Interviewer: The target is an acyl-CoA thioester hydrolase from Pseudomonadota, and the site is a patch of strands, loops and helical residues. The binder is a nanobody.

Target sequence: MPKPQAWQLNPPSYPFSHRTETRFADMDVLGHINNVSMAGLFEHGRGMFNHAIEVQRRAPGQRWLIASVNLDYIAEAHFPEHVDIASGIARIGNSSWDIASAAFQGGECKATCITTIVLTNADGSAPIPDDLREEFERLRVKAA

Starting nanobody: EVQLVESGGGLVQAGGSLRLSCVASGIIFSRSVMAWYRQPPGNERDWVATIFPSGTLYADSVKGRFTVSRDNAKNTLYLQMNSLEPEDTATYYCWDYQSDIWGQGTLVTVSS

Co-folded model of the target and the binder:
């Protein structure tokens, strides 16, 4: 898999950020935030991003299914400093989209994450509704 | 239409402080994502800080010295710059994420 692209490491590429505290239990024996804990931080930040989009109001019988999560670890993060999880929409398909996220500590990118989500209903994948597509467009990353 | 107007630049001695303002129109200010950049003489623009509705990110070079804030009633973004050094000399720009519109900039000169 190619290395993360330069825009992924750049804080102004992202339209959203959520600050989260690190915890003593997040550390490995070397004093660094361990890889499982980092994945958990991305999960929490992604959840806050989705909440800001108001995903909880999706139509009955529709589900947002995670199809893939790709994490790249770039540098070690440390307790007790907070971590900022920045997020934005990197790709919009017919029934799927990618959320790009990055973990920043002290202005430095420590890890990146790309999550692919598919909109589904009882018949399989479903097209993204126009109102949701418009919101995704407003929340695009700046990949230049 | 989106318009951004910076002000508050000037000449200041090293160790001093300065507060920059950016008045915004044409955006829903309280929900906006905005940033400060600076361009030192003869150099490229550098990111300084981004403010989100929920928080702020800072470049490592200004962390602890600069603070971004906003006043939603006045549609104004602020950059409080403390402990200024000659290396902080630059034209400072505000920027709106959604529109990709820049202000015209305000010059800060820090003398030794």
């Amino acid at each position: 898999m190619p290395k993360p692209q330069a825009w992924q490491l750049n804080p102004p590429s992202y339209p959203f950020s959520h600050r989260t505290e690190t915890r003593f239990a997040d550390m490995d024996v070397l004093g660094h935030i361990n890889n499982v804990s980092m994945a958990g931080l991305f999960e929490h930040g992604r959840g806050m991003f989705n909440h800001a989009i108001e995903v909880q109001r999706r139509a009955p019988g529709q589900r947002w299914l995670i199809a893939s999560v790709n994490l790249d670890y770039i540098a070690e993060a440390h307790f007790p400093e907070h971590v900022d999880i920045a997020s934005g929409i990197a790709r919009i398909g017919n029934s799927s989209w990618d959320i790009a996220s990055a973990a920043f500590q002290g202005g430095e990118c420590k890890a990146t994450c790309i999550t692919t989500i598919v909109l589904t209903n009882a018949d399989g994948s479903a097209p993204i509704p126009d109102d949701l597509r418009e919101e995704f467009e407003r929340l695009r990353v700046k990949a230049a | 239409e989106v318009q951004l107007v910076e002000s508050g630049g000037g000449l200041v001695q090293a160790g001093g402080s300065l507060r920059l303002s950016c008045v915004a129109s044409g955006i829903i200010f309280s929900r906006s994502v905005m940033a400060w950049y600076r361009q030192p003489p003869g150099n490229e623009r550098d990111w300084v800080a981004t403010i989100f509705p929920s928080g702020t990110l800072y470049a490592d070079s200004v962390k602890g010295r600069f603070t971004v804030s906003r006043d939603n009633a006045k549609n104004t973004l602020y950059l409080q710059m403390n402990s200024l050094e000659p290396e902080d000399t630059a034209t400072y720009y505000c920027w709106d994420y959604q529109s990709d519109i820049w202000g015209q900039g305000t010059l800060v000169t820090v003398s030794s």

How should we read the designs?

Designer: Every structure and outcome here comes from computation, not measurement. Numbering runs sequentially along each chain, without an antibody scheme. Edits are always in the binder, and each design is compared with the current lead, initially the starting nanobody.

Interviewer: What happens with Y58F and Y97W?

Designer: Y58 in CDR2 grazes target G106 and G107. Y97 in CDR3 rests against target S13, Y14, P15 and K142, and hydrogen-bonds to the backbone of S13, R140 and K142. This design is predicted to bind much more weakly, with no reliable pose. Tryptophan may be too bulky, though either edit could be responsible.

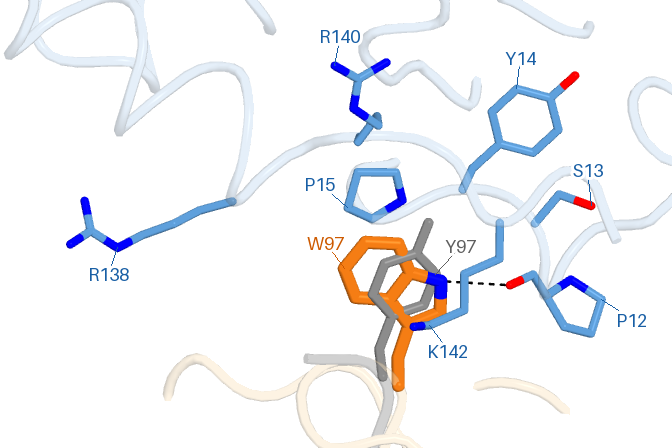
Y97W beside target S13, Y14, P15 and K142, with the old side chain gray, the new one orange and target residues blue. The close-ups each come from a single predicted structure, whose polar contacts are dashed; the discussion ignores those that don't recur across predictions.

Interviewer: And Y58F with Q98R?

Designer: Y58 lies at the interface's edge, while Q98 in CDR3 contacts target R138 and hydrogen-bonds to its backbone. The modelled interface deteriorates sharply, leaving the binder's placement uncertain. The new arginine might repel R138.

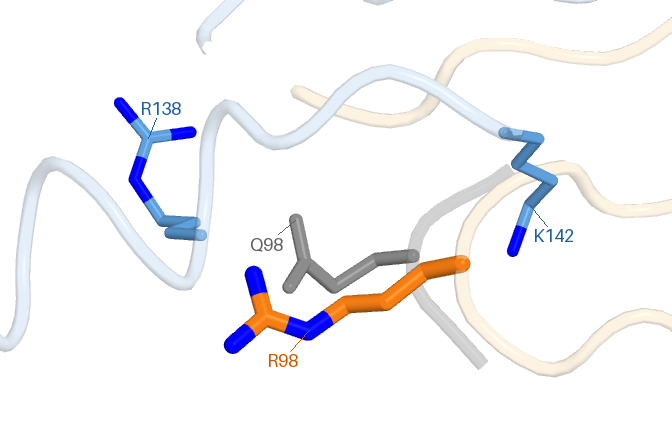
Q98R near target R138 and K142.

Interviewer: What about F52A and L57I, in CDR2?

Designer: F52 covers target P15, F16 and S17, and L57 meets target D84 and F104. The pair is predicted to impair binding severely. No dependable pose emerges, plausibly because alanine cannot replace the ring's broad surface.

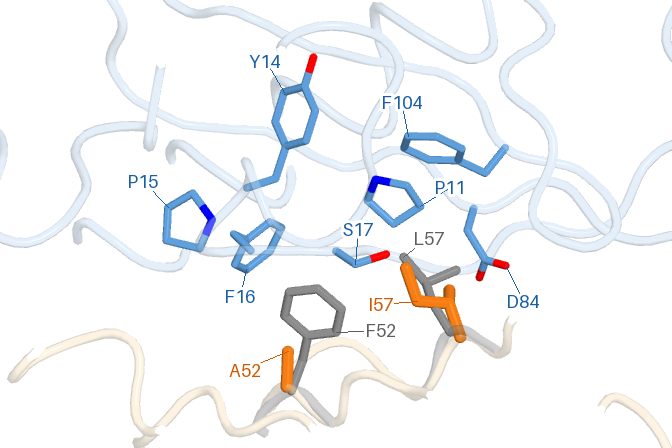
F52A and L57I overlaid on the earlier pose, with target P15, F16, D84 and F104.

Interviewer: Suppose L57I comes with F52S?

Designer: The same packing, around target P15 and F104, is involved. Predicted binding is again far weaker, with no settled pose. Serine also removes the ring, but these designs cannot separate that loss from L57I.

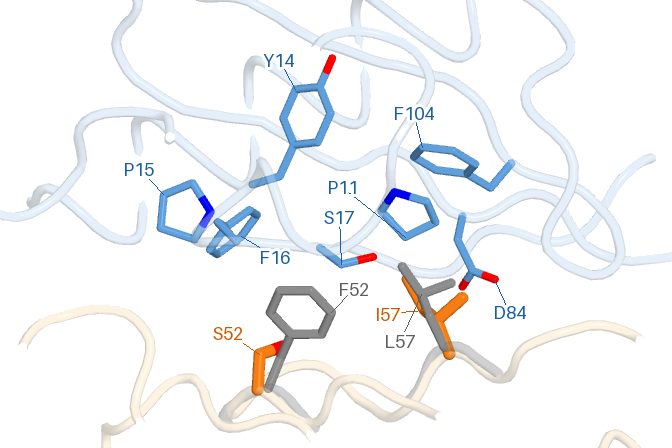
F52S and L57I on the earlier pose, beside target P15, S17, D84 and F104.

Interviewer: How do S54H and Y97W fare?

Designer: S54 in CDR2 hydrogen-bonds to the backbone of target S17, and Y97 sits against target P15 and K142. The modelled interface deteriorates greatly. The new contacts are uncertain, though both larger side chains could crowd the target.

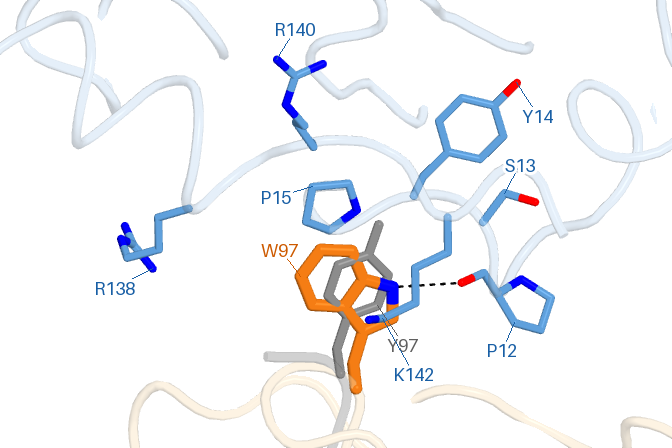
Y97W among target S13, P15, R140 and K142.

Interviewer: What do R31Y and V33T do in CDR1?

Designer: R31 has no consistent target contact, and V33 leans on target P15. The design is predicted to bind more tightly and becomes the current lead. Y31 also lacks a steady contact, but T33 hydrogen-bonds to the P15 backbone. Adding a hydroxyl at nearly valine's size probably helps, although R31Y may contribute.

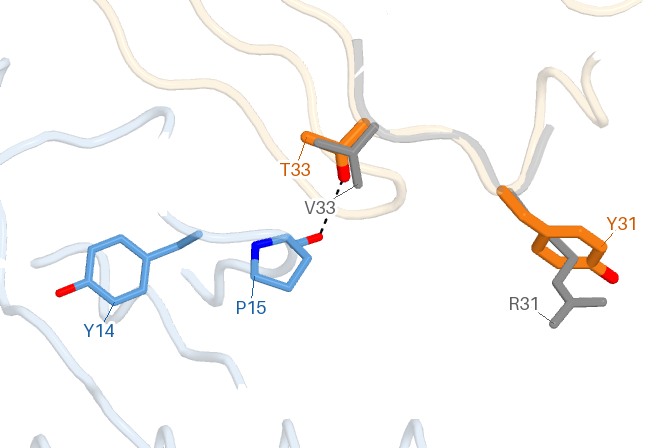
V33T and R31Y, with target Y14 and P15.

Interviewer: From there, what about T33D and S54E?

Designer: T33 and S54 bond to the target backbone at P15 and S17, respectively. These edits are predicted to impair binding heavily, and the pose is unresolved. Carboxylates are costly to bury and cannot donate hydrogen bonds as hydroxyls do, which may explain it.

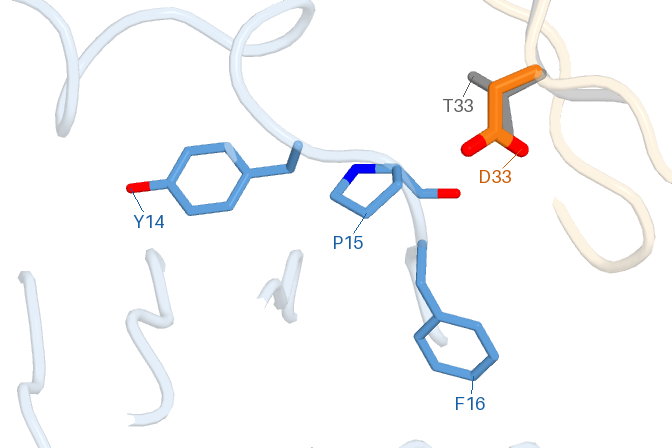
T33D placed on the earlier pose, near target Y14, P15 and F16.

Interviewer: And T33I with Y97W?

Designer: T33 bonds to the backbone of target P15, a residue Y97 also touches. The design is predicted to bind far more weakly and cannot be placed reliably. Isoleucine loses the hydroxyl, and the recurring losses with Y97W suggest a poor fit without isolating it.

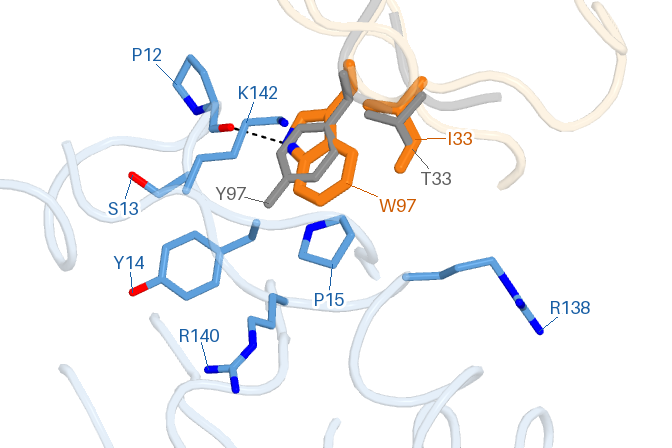
T33I and Y97W around target Y14, P15 and K142.

Interviewer: What comes of F52L and Y97I?

Designer: Both original rings lie against the target stretch around P15. The modelled interface deteriorates markedly, with no trustworthy pose. Both replacements are hydrophobic, so flat shape may matter beyond greasiness.

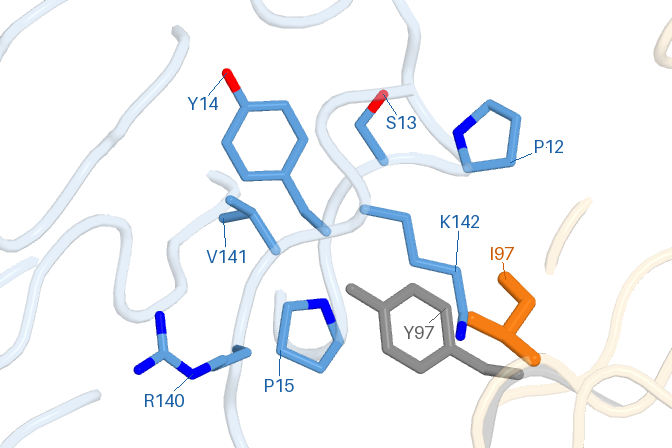
Y97I superimposed on the earlier pose, with target Y14, P15 and K142.

Interviewer: How about Y58L and D100Y?

Designer: In the current lead, Y58 shares a backbone-to-backbone hydrogen bond with target G107, and D100 in CDR3 just brushes target K142. Much weaker binding is predicted, without a clear pose. Those contacts do not readily explain so large a loss.

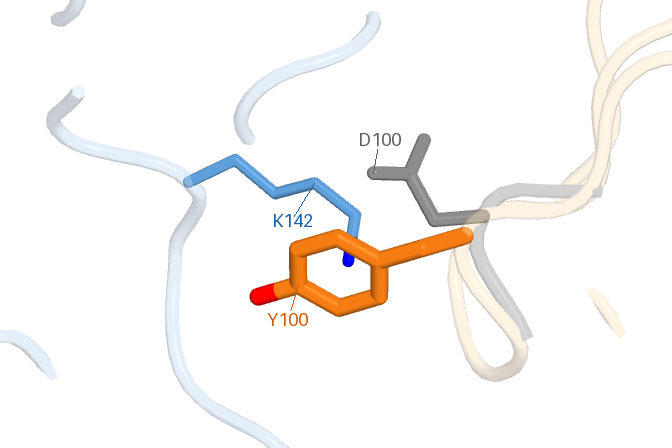
D100Y beside target K142.

Interviewer: What happens with F52R and Y97H?

Designer: F52 lies over target P15 to S17, and Y97 over target S13 to P15 and K142. The edits are predicted to impair binding greatly, and no convincing arrangement appears. These more polar side chains may suit the packing around proline poorly.

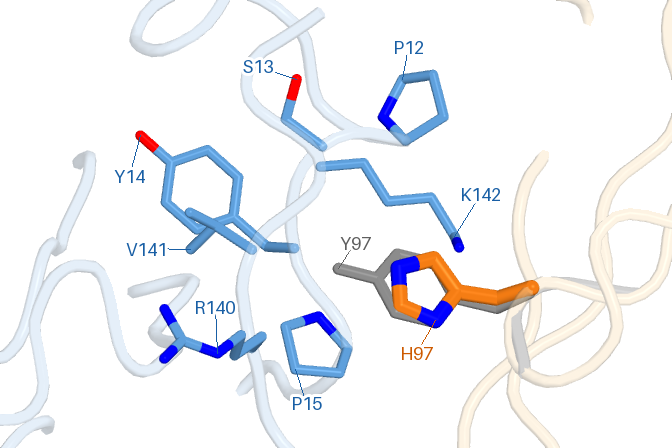
Y97H laid onto the earlier pose, near target S13, P15 and K142.

Interviewer: And T50S with S54P?

Designer: T50 in CDR2 skims target P12, while S54 bonds to the backbone of target S17. The modelled interface deteriorates severely, leaving the pose in doubt. Proline removes the hydroxyl and restricts the backbone, so it may distort CDR2.

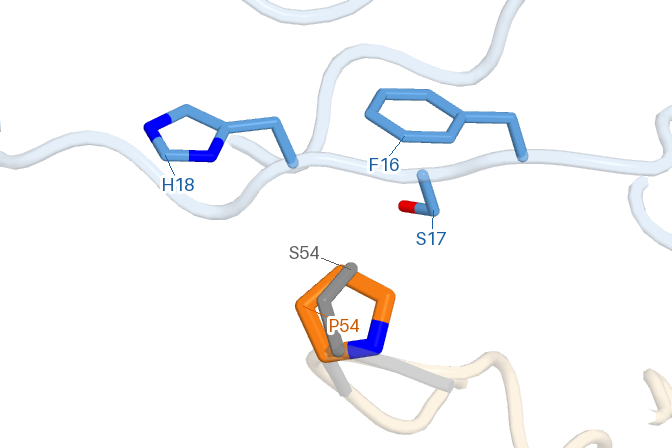
S54P alongside target F16, S17 and H18.

Interviewer: What about F52Y and Y97F?

Designer: F52 only packs, against target P15 to S17, whereas Y97 both packs and bonds to the target backbone at S13, R140 and K142. The pair is predicted to improve binding and joins the current lead.

Y52 keeps its packing and adds a hydrogen bond to the backbone of target P11. F97 loses the hydroxyl's bonds but retains its packing and its own backbone bond to target K142. Binder T33 and Q98 gain packing on target P15 and R138, respectively. A hydroxyl may be more useful at 52 than at 97, though neither edit is isolated.

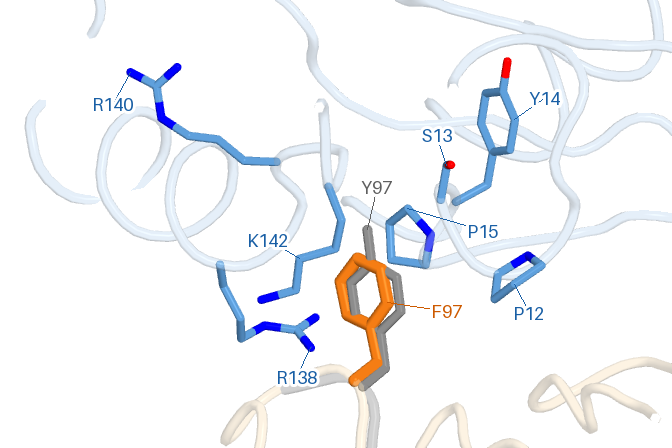
Y97F with target S13, Y14, P15 and K142.

Interviewer: How do F97R and Q98F compare?

Designer: F97 rests on target S13 to P15 and K142, and Q98 on target R138. This design is predicted to bind much more weakly. R97 bonds to the target backbone at P12, S13 and R140, and F98 still meets R138. However, binder Y37 loses target P12, and binder Y58 and D60 lose their bonds to target G107. Accommodating arginine may shift the binder, costing more than the new bonds repay.

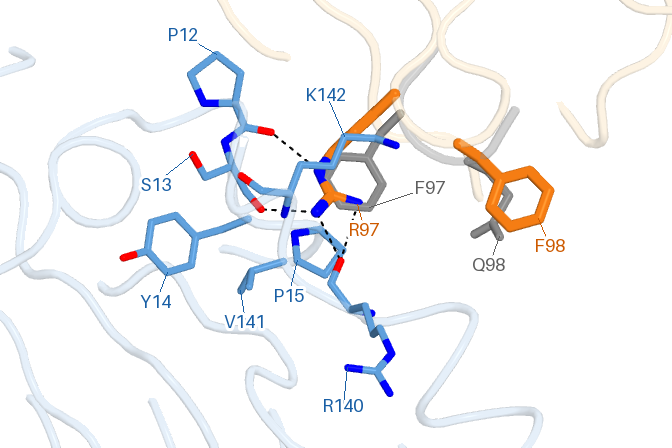
F97R and Q98F near target P12, S13, R140 and K142.

Interviewer: What do P53V and L57I do?

Designer: P53 in CDR2 lightly touches target P15, while L57 now contacts target P11, D84 and F104. The modelled interface improves, and both edits enter the current lead.

V53 has no steady contact, and I57 keeps leucine's partners. Binder Y52 gains a bond to the backbone of target Y14 and binder K63 meets target G106, although T33 loses its packing on P15. Replacing proline may let CDR2 settle differently. Since I57 is tolerated here, the earlier losses with L57I probably reflect removing the ring at 52.

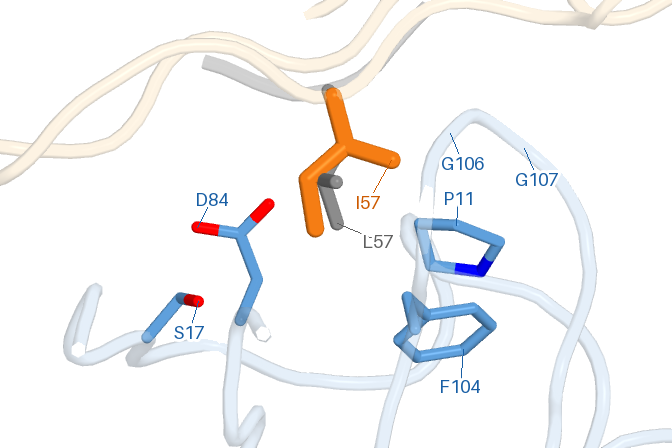
L57I beside target P11, D84 and F104.

Interviewer: And T56M with I57M?

Designer: T56 bonds through its backbone to target R19, and I57 sits against target P11, D84 and F104. The design is predicted to bind more weakly. The methionines preserve those contacts, and binder T33 and F97 gain packing on target P15 and V141. But Y52 loses its bond to target Y14, and Y58 and D60 lose theirs to target G107. Longer, flexible side chains may nudge CDR2 out of position.

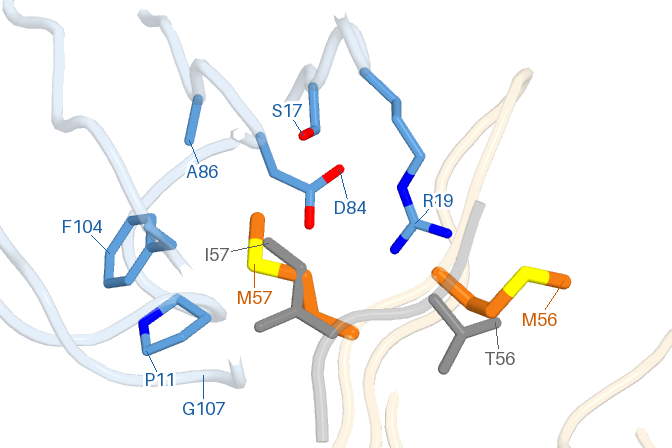
T56M and I57M with target P11, R19, D84 and F104.

Interviewer: Which design comes out best overall?

Designer: The one carrying R31Y, V33T, F52Y, P53V, L57I and Y97F. It is predicted to bind far more tightly than the start, with a confidently modelled interface.

Final sequence: EVQLVESGGGLVQAGGSLRLSCVASGIIFSYSTMAWYRQPPGNERDWVATIYVSGTIYADSVKGRFTVSRDNAKNTLYLQMNSLEPEDTATYYCWDFQSDIWGQGTLVTVSS

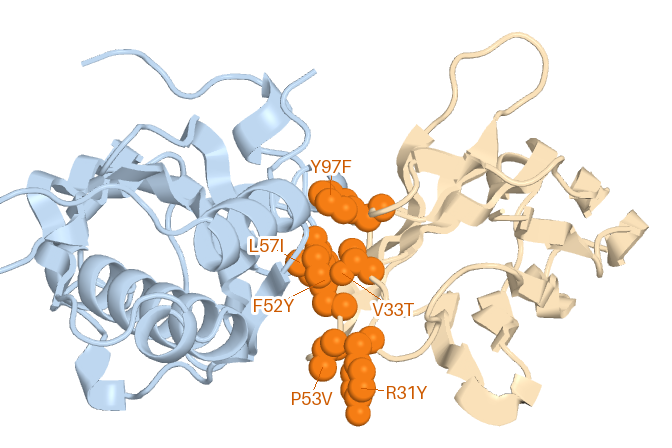
The final complex, with the target pale blue, the binder pale orange and side chains that differ from the start as orange spheres.

Interviewer: So what does this target want from a binder?

Designer: The predictions favor aromatic rings around target P15: tyrosine at binder 52, which also bonds to the target backbone, and phenylalanine at 97, which also contacts target K142. They favor small hydroxyl side chains at 33 and 54, bonding to the backbone of target P15 and S17, and a branched hydrophobic residue at 57 against target F104.

Around these, binder Y37 and W47 cover target P12, W95 meets target K142, and Q98 meets target R138. Binder T56 bonds to target R19, Y58 and D60 bond to target G107, and K63 forms a salt bridge with target E81.

Because the edits come in pairs, individual preferences remain inferences. Still, the predictions argue against removing the ring at 52, placing tryptophan, isoleucine, histidine or arginine at 97, putting acidic or bulkier residues at 33 and 54, or introducing proline at 54. They also favor keeping Y58, and avoiding new contacts that come at the expense of the bonds to target G107.